Scientist: The target is peptidyl-tRNA hydrolase: MASKLVQYVVVRGDLLRSMSWPTGAVIAQACHACSAVIWLFKDDPNTIEYAKDIDHMHKVVLEAKDEEQLNNISMALTADNIDHKLWIEQPENYVTCLATKPYTKDQIQKYFKKLKLFK

The starting nanobody, numbered sequentially rather than by an antibody scheme, is: QVQLVESGGRLVQTGGSLRLSCAASGDTFSIYFMGWFRQAPGKEREFVAAISWKSGKTYYADSVAGRFTISRDNAKNTVALQMNSLKPEDTAIYYCAAFRGGNTYSSYTYWGQGTQVTVSS

Here is the predicted structure of the unmutated complex.
């Protein structure tokens, strides 16, 4: 029985909460990161398997408090060779969101256990 | 624009030590991390170590943890990689990098020219 693949998506909550970005602009950050990471890793076996069932492409969307927290998570992923895309929004040049390549929950959930769902 | 210049790569024996250095110049205010990646012949470039420019927090690949130490010198705008207990498997071109977060698949990553480290048996 194959393990279910999931993407983890981490969005900077301060964009919405303290920087007053419109909700649509904040949602667009997640869209950017997810689109970019799937395309970047389009030939990876995990991505191919994930995309076979296009009606069940599960994501976990979490909140980082600020750019520093998001960067630190991205570095922890890099150090352990966990593939992901960190989105840098232009023209502001802000790091806004990260999305992982599809992995099983067991493979990657440990990197995110201090974060809460983005509400 | 950030320019990076590595130095210190050479031939050493297994079990030996080597110190690499990287100097950053130019528009460095946008750098969050500096670090080292390496590429052995026929392999993809892989992460070795990084240090946060702001906090000084360090990150290491499992293959080098406990043997390599990254450090920074804010006065000289440099980072160094102290490599101890070297193995033949550490043979590679070592690249200095300056980057935002862990994302090296971006045009916002700056790379040095590379310095060759060769570890003989």
């Amino acid at each position: 029985m194959a393990s279910k693949l999931v993407q983890y998506v981490v969005v900077r909550g301060d964009l919405l909460r303290s920087m007053s970005w419109p909700t649509g602009a904040v949602i667009a950050q997640a869209c950017h990161a997810c689109s970019a990471v799937i395309w970047l890793f389009k030939d990876d076996p995990n991505t191919i398997e994930y995309a076979k069932d296009i009606d069940h492409m599960h994501k976990v969307v979490l909140e980082a408090k600020d750019e520093e927290q998001l960067n630190n998570i991205s570095m922890a992923l890099t150090a352990d060779n966990i593939d992901h895309k960190l989105w840098i929004e232009q023209p502001e040049n802000y790091v806004t969101c990260l999305a992982t390549k599809p992995y099983t929950k067991d493979q990657i959930q440990k990197y995110f256990k201090k974060l809460k769902l983005f509400k | 624009q950030v320019q990076l210049v590595e130095s210190g790569g050479r031939l050493v024996q297994t079990g030996g030590s080597l110190r690499l250095s990287c100097a950053a110049s130019g528009d460095t205010f946008s750098i969050y991390f500096m670090g080292w990646f390496r590429q052995a012949p026929g392999k993809e470039r892989e992460f070795v170590a990084a240090i946060s420019w702001k906090s000084g927090k360090t990150y290491y690949a499992d293959s080098v943890a406990g043997r390599f130490t990254i450090s920074r010198d804010n006065a000289k705008n440099t980072v160094a990689l102290q490599m101890n207990s070297l193995k033949p498997e550490d043979t590679a071109i070592y690249y200095c990098a300056a980057f935002r977060g862990g994302n090296t698949y971006s045009s916002y990553t700056y790379w040095g020219q590379g310095t060759q480290v060769t570890v003989s048996s």

Colleague: All structures and outcomes here come from computational predictions, not measurements.

Scientist: The first trial is Y105R, in the binder's CDR3. How does it stack up against the starting design?

Colleague: Roughly level in predicted binding, so the start remains the running best. Tyr105 rests against the target's helical residues Leu40 and Phe41, and arginine does too. Its long aliphatic stem can probably stand in for the ring.

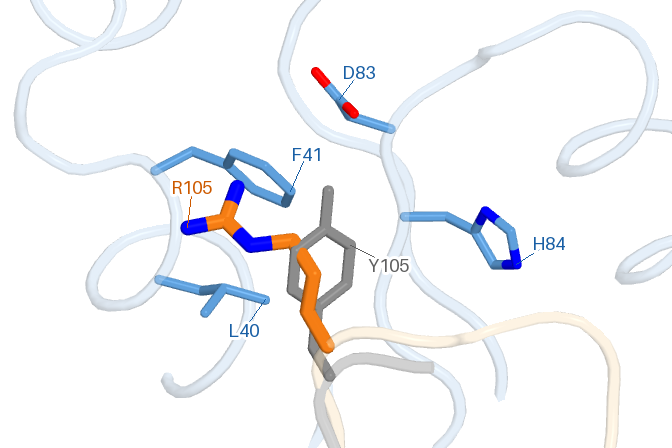
Y105R, with the old side chain in gray, the new one in orange, and target residues, including Leu40 and Phe41, in blue. Here and below, any dashes link polar atoms that lie close in one sampled model; the discussion ignores those that don't recur across predictions.

Scientist: Compare Y32F, in CDR1, with the running best. Which binds more tightly?

Colleague: Neither, by prediction, so Tyr32 stays. Removing the hydroxyl costs a hydrogen bond to the target's Glu67, but the ring still lies against Glu67 and Asn71. That bond seems to add little.

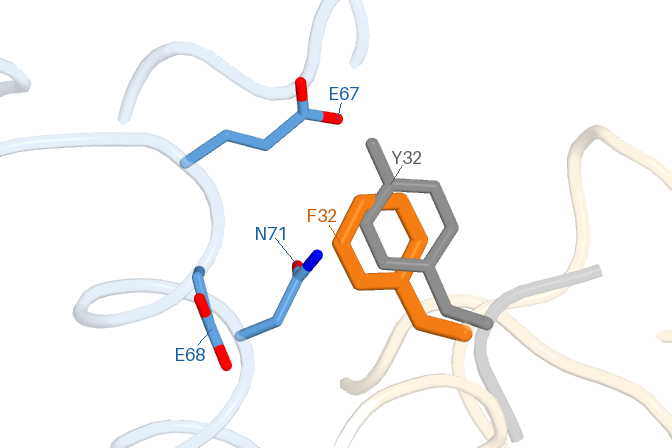
Y32F beside target residues Glu67, Glu68 and Asn71.

Scientist: Should R100M, in CDR3, be considered a gain-of-binding variant?

Colleague: No, it is predicted to lose a great deal of binding. Arg100 forms a salt bridge with the target's Glu67, leans on Ile88 and Val95, and hydrogen-bonds to the Asn93 backbone. With methionine, the binder cannot be placed reliably. A long, flexible chain is apparently insufficient without the charged, hydrogen-bonding tip.

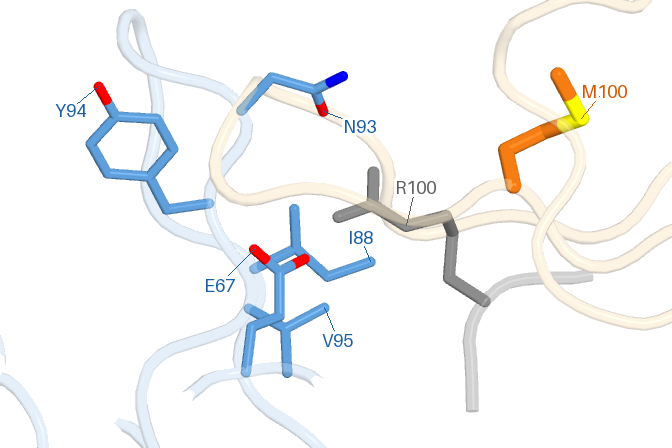
R100M laid onto the running best's pose, near target Glu67, Ile88, Asn93 and Val95.

Scientist: What does N103V, also in CDR3, do to the interaction?

Colleague: Nothing notable; the modelled interaction holds, and Asn103 stays. Asparagine touches the target's strand residue Leu86 and hydrogen-bonds to its backbone. Valine only grazes target Thr78, which loses its contact with the binder's Phe47. The contacts don't explain why these losses are tolerated.

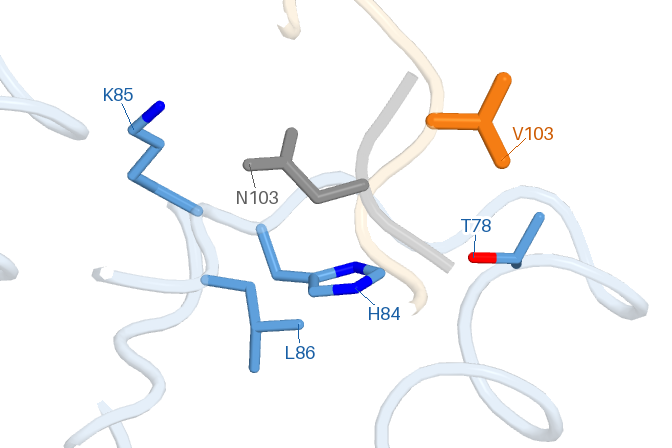
N103V with target Thr78, His84, Lys85 and Leu86.

Scientist: How does G101M fare against the running best?

Colleague: Far behind it in predicted binding. Gly101, in CDR3, sits just within reach of the target's Asn71, Ser74, Met75 and Leu86. The methionine variant has no dependable docking arrangement. There may be no room for a large side chain between the target's helix and strand.

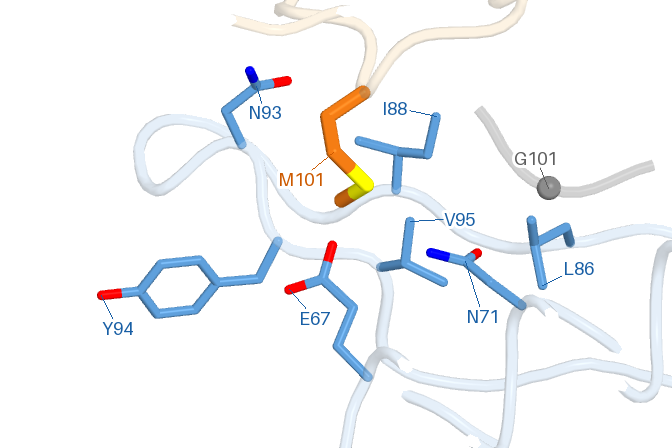
G101M overlaid on the running best's pose, near target Asn71, Leu86 and Ile88.

Scientist: And which binds more tightly, G101R or the running best?

Colleague: The running best, by a wide predicted margin. Arginine could in principle pair with the target's nearby Glu67, yet no convincing complex emerges. Since greasy and charged replacements both fare badly, glycine's small size or backbone freedom is probably what matters.

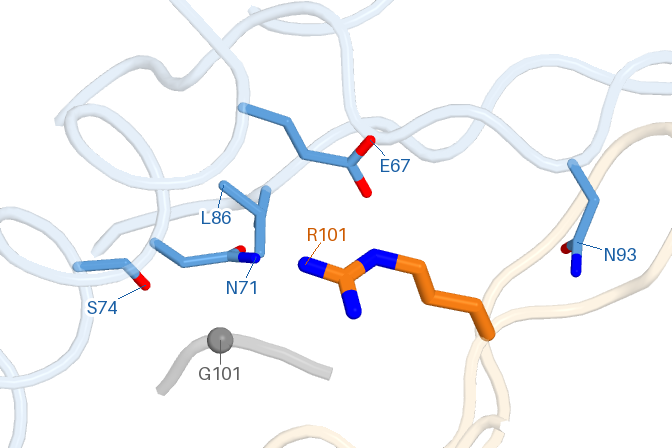
G101R overlaid on the running best's pose, near target Glu67, Asn71 and Ser74.

Scientist: Does R100V count as a gain of binding?

Colleague: No, predicted binding falls sharply, and the binder's placement becomes uncertain. Valine is hydrophobic, like the target's Ile88 and Val95, but it is short and cannot reproduce arginine's polar links to Glu67 and Asn93, which may account for the loss.

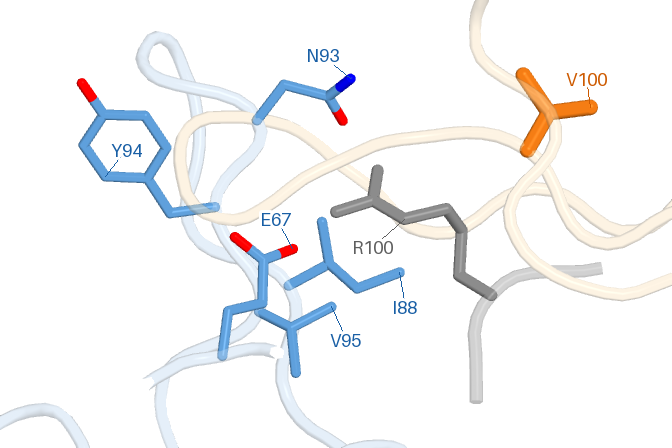
R100V laid onto the running best's pose, with target Glu67, Ile88 and Val95.

Scientist: Say what F99Y, in CDR3, does to the interaction.

Colleague: Its predicted strength holds, so the substitution isn't kept, though the pose shifts. Phe99 lies against the target's Met75, whereas tyrosine meets Leu86 and Ile88 and hydrogen-bonds to Lys85 and the Leu86 backbone. The binder's Tyr32 gains a hydrogen bond to target Asn71 and contact with Ile88 and Val95, and binder Asp62 escapes the like charge of target Asp80. However, binder Arg100 loses its salt bridge and its Ile88 contact. The gains and losses plausibly cancel.

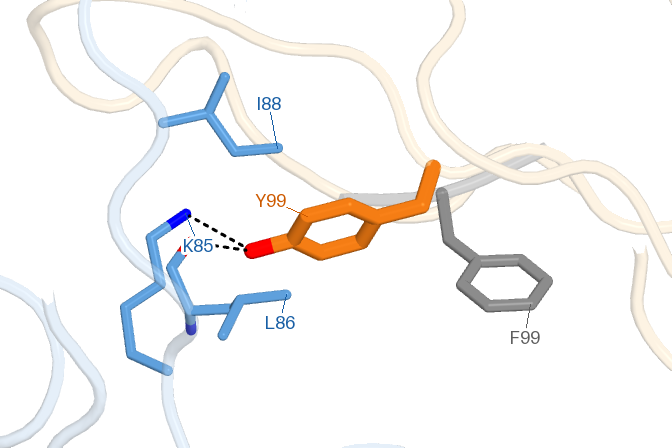
F99Y, with the old binder laid onto the new pose, beside target Lys85, Leu86 and Ile88.

Scientist: Where does Y108F, further along CDR3, stand against the running best?

Colleague: About level in the predictions, so Tyr108 remains. Tyrosine touches the target's Ile88 and Gln90 and hydrogen-bonds to the latter. Phenylalanine keeps only the Ile88 contact, suggesting that the ring matters more than the hydroxyl.

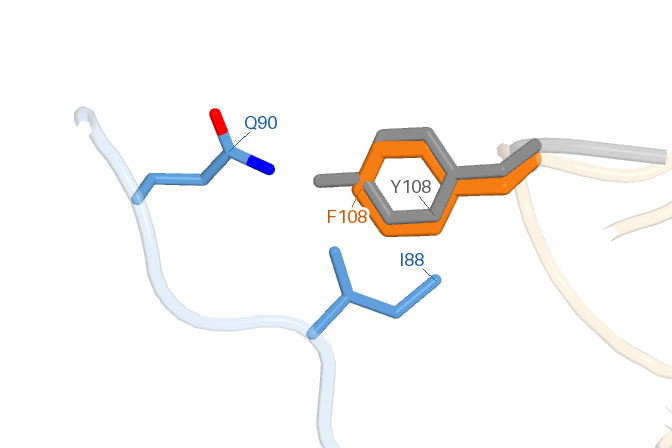
Y108F beside target Ile88 and Gln90.

Scientist: Between F99K and the running best, which is the tighter binder?

Colleague: The running best is predicted to be much tighter. Lysine replaces the ring resting on the target's Met75, and no trustworthy pose results. Burying a charge near that nonpolar side chain is likely to be costly.

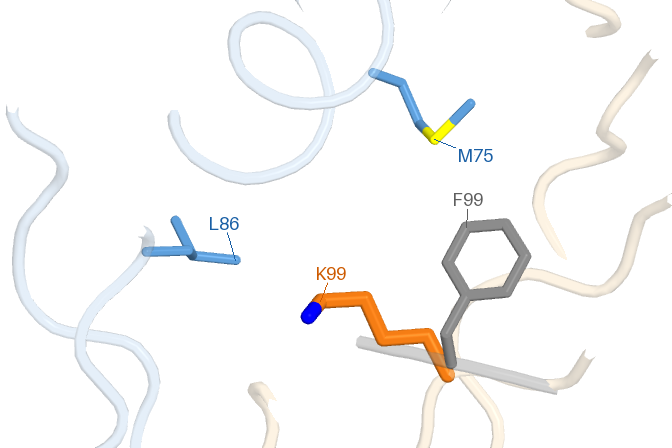
F99K placed on the running best's pose, near target Met75 and Leu86.

Scientist: Is Y105E a gain-of-binding variant?

Colleague: No, its computed effect is neutral, and it isn't adopted. Glutamate gives up tyrosine's contacts with the target's Leu40 and Phe41 without finding a lasting partner, and binder Arg100 loses touch with target Val95. The Leu40 and Phe41 patch therefore looks dispensable.

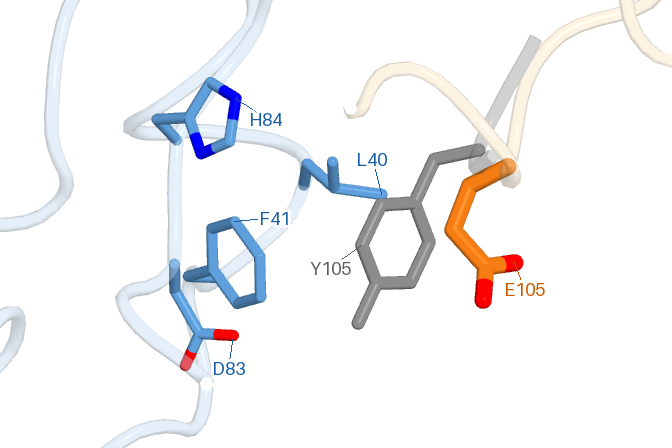
Y105E with target Leu40, Phe41, Asp83 and His84.

Scientist: What happens to the interaction with F33Y, in CDR1?

Colleague: Nothing notable is predicted, so Phe33 stays. Either ring sits against the target's Asn71 and Met75, though binder Tyr32 slips off Asn71 in the variant. The added hydroxyl makes no hydrogen bond to the target and seems merely tolerated.

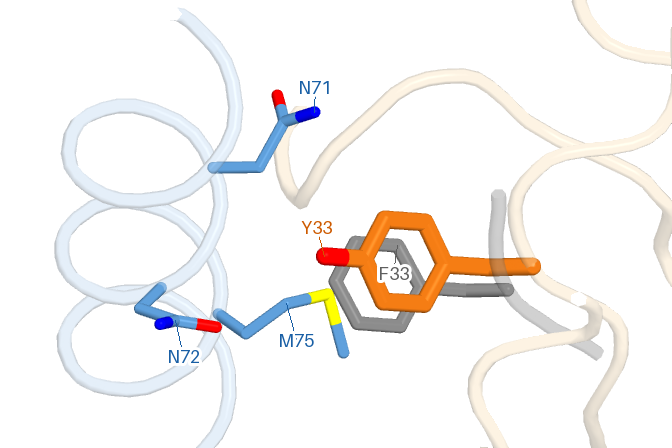
F33Y beside target Asn71, Asn72 and Met75.

Scientist: How does R100T stack up against the running best?

Colleague: Far behind in expected binding, with no reliable pose. Threonine can hydrogen-bond, but it is uncharged and presumably too short to span the target's Glu67 and Asn93 as arginine does. Polarity alone appears insufficient.

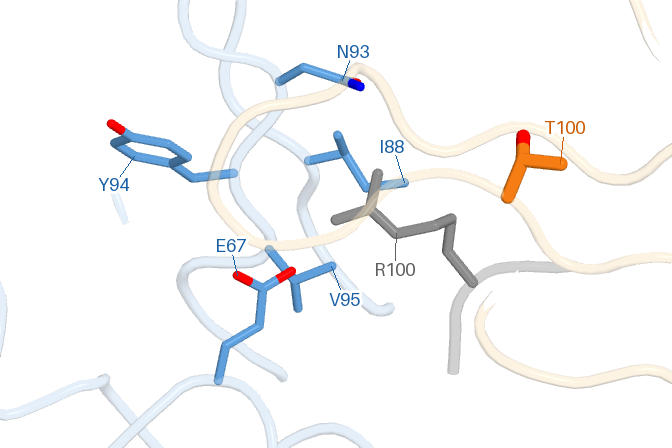
R100T laid onto the running best's pose, near target Glu67, Ile88 and Asn93.

Scientist: Compare I31R, in CDR1, with the running best. Which binds more tightly?

Colleague: The I31R variant is predicted to, and it becomes the running best. Ile31 has no consistent contact with the target. Arginine reaches the target's Tyr94 and hydrogen-bonds to the Asn93 backbone, although binder Tyr32 loses contact with target Asn71. A longer side chain tipped with hydrogen-bond donors seems to put an idle position to use.

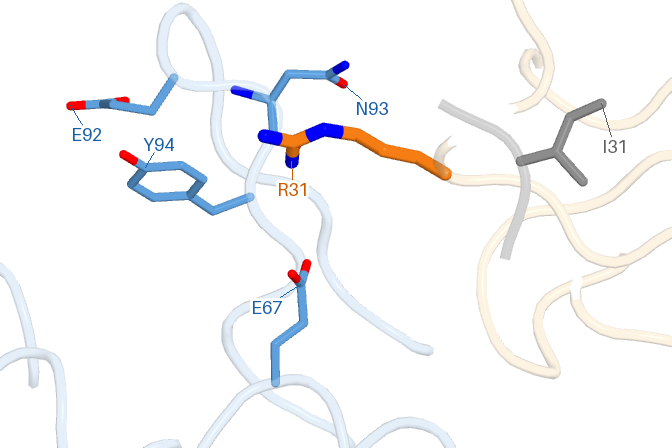
I31R with target Glu67, Glu92, Asn93 and Tyr94.

Scientist: With Arg31 in place, should F99L be considered a gain of binding?

Colleague: Yes, it gains predicted binding and is carried forward with I31R. Leucine gives up phenylalanine's contact with the target's Met75 and makes no steady one itself. Instead, binder Ala50 meets Met75, and binder Tyr59 settles against target Ala76 while losing a hydrogen bond to Asn72. The benefit may be indirect, with a smaller nonpolar residue letting its neighbours fit the helix better.

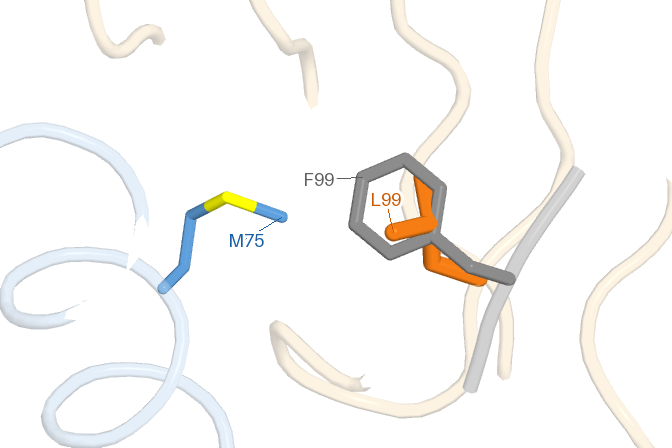
F99L beside target Met75.

Scientist: Say what G102V, in CDR3, does to the interaction.

Colleague: It greatly loosens the modelled interaction. The Gly102 backbone hydrogen-bonds to the target's helical Ser74 and Thr78. Valine loses those bonds and touches target Leu86, while binder Asn103 loses both its packing and its hydrogen bond there. Binder Tyr59 trades its Ala76 contact for the earlier Asn72 bond. The branched side chain probably keeps the loop from approaching the helix closely.

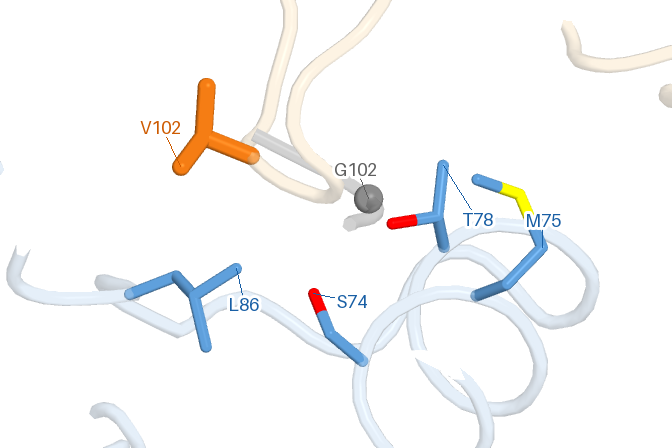
G102V among target Ser74, Met75, Thr78 and Leu86.

Scientist: How does R100G compare with the running best?

Colleague: Its predicted binding is far weaker. Here Arg100 pairs with the target's Glu67, touches Ile88, and hydrogen-bonds to both the backbone and side chain of Asn93. Glycine only brushes Ile88, and the binder adopts a different pose. This suggests that arginine helps set the binder's orientation.

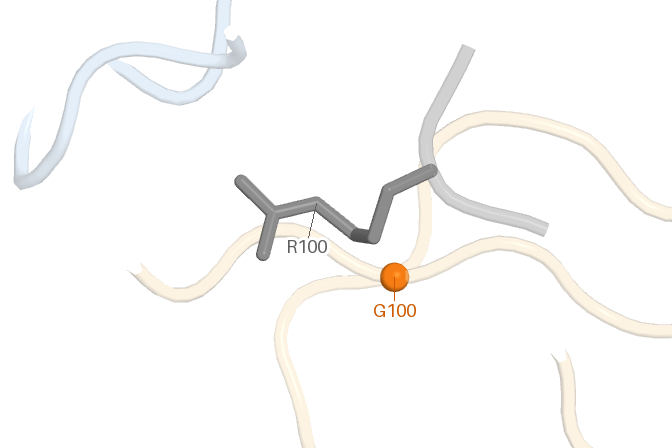
R100G, with the old binder laid onto the new pose.

Scientist: Which holds the target more tightly, Y108D or the running best?

Colleague: The running best does, in the predictions. Aspartate scarcely reaches the target's Ile88 and Asn93, giving up tyrosine's packing and its bond to Gln90. Binder Asn103 and Tyr105 also lose hydrogen bonds to target Leu86 and Lys85, respectively, although binder Tyr59 regains one to Asn72. Given the earlier tolerance of phenylalanine, the missing ring or added charge is the likelier cause than the missing hydroxyl.

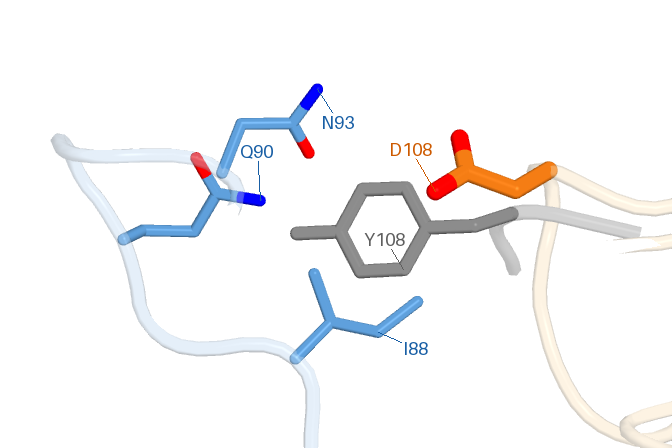
Y108D near target Ile88, Gln90 and Asn93.

Scientist: Is Y59T, in CDR2, a gain-of-binding variant?

Colleague: No, it loses predicted binding, so Tyr59 stays. Tyrosine covers the target's Met75 and Ala76 and hydrogen-bonds to the Asn72 backbone, whereas threonine retains only Met75. Binder Tyr105 also loses its backbone bond to target Lys85, and binder Tyr108 its packing against Gln90. Threonine seems too short to cover this stretch of helix.

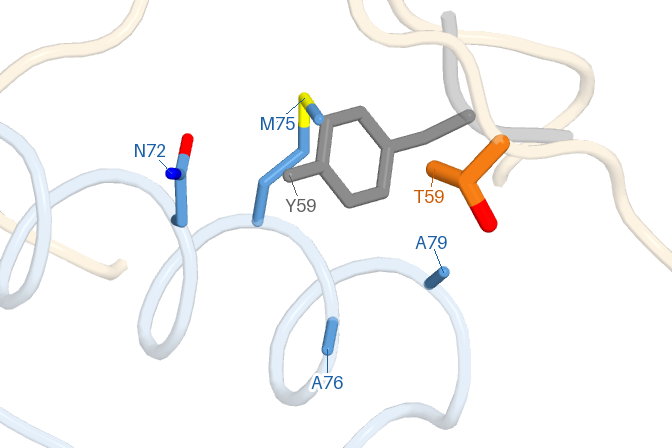
Y59T beside target Asn72, Met75, Ala76 and Ala79.

Scientist: Which design is best overall?

Colleague: The one carrying I31R and F99L, which is predicted to bind far better than the start and has a confidently modelled interface: QVQLVESGGRLVQTGGSLRLSCAASGDTFSRYFMGWFRQAPGKEREFVAAISWKSGKTYYADSVAGRFTISRDNAKNTVALQMNSLKPEDTAIYYCAALRGGNTYSSYTYWGQGTQVTVSS

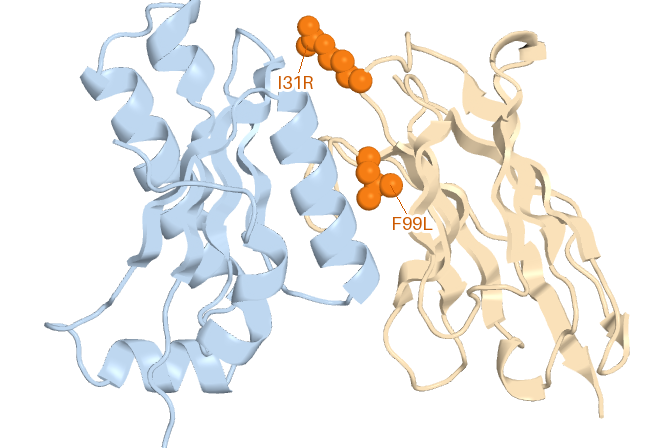
The whole final complex, with the target in pale blue, the binder in pale orange, and the I31R and F99L side chains as orange spheres.

Scientist: What does this target want from a binder?

Colleague: The predictions favor arginine at binder position 100, linking the target's Glu67 and Asn93, followed by glycines at 101 and 102 that fit closely against the helix. They also favor arginine at 31, reaching the target's Asn93 backbone, and leucine at 99. The binder's Phe33, Phe47, Ala50 and Tyr59 supply nonpolar cover for target Met75, while an aromatic ring at 108 suits target Ile88.

Binder positions 103 and 105 look more forgiving, and hydroxyls at 32, 33 and 108 appear optional, at least individually in the starting design. The predictions argue against replacing Arg100, adding bulk at 101 or 102, putting lysine at 99 or aspartate at 108, and shortening Tyr59 to threonine.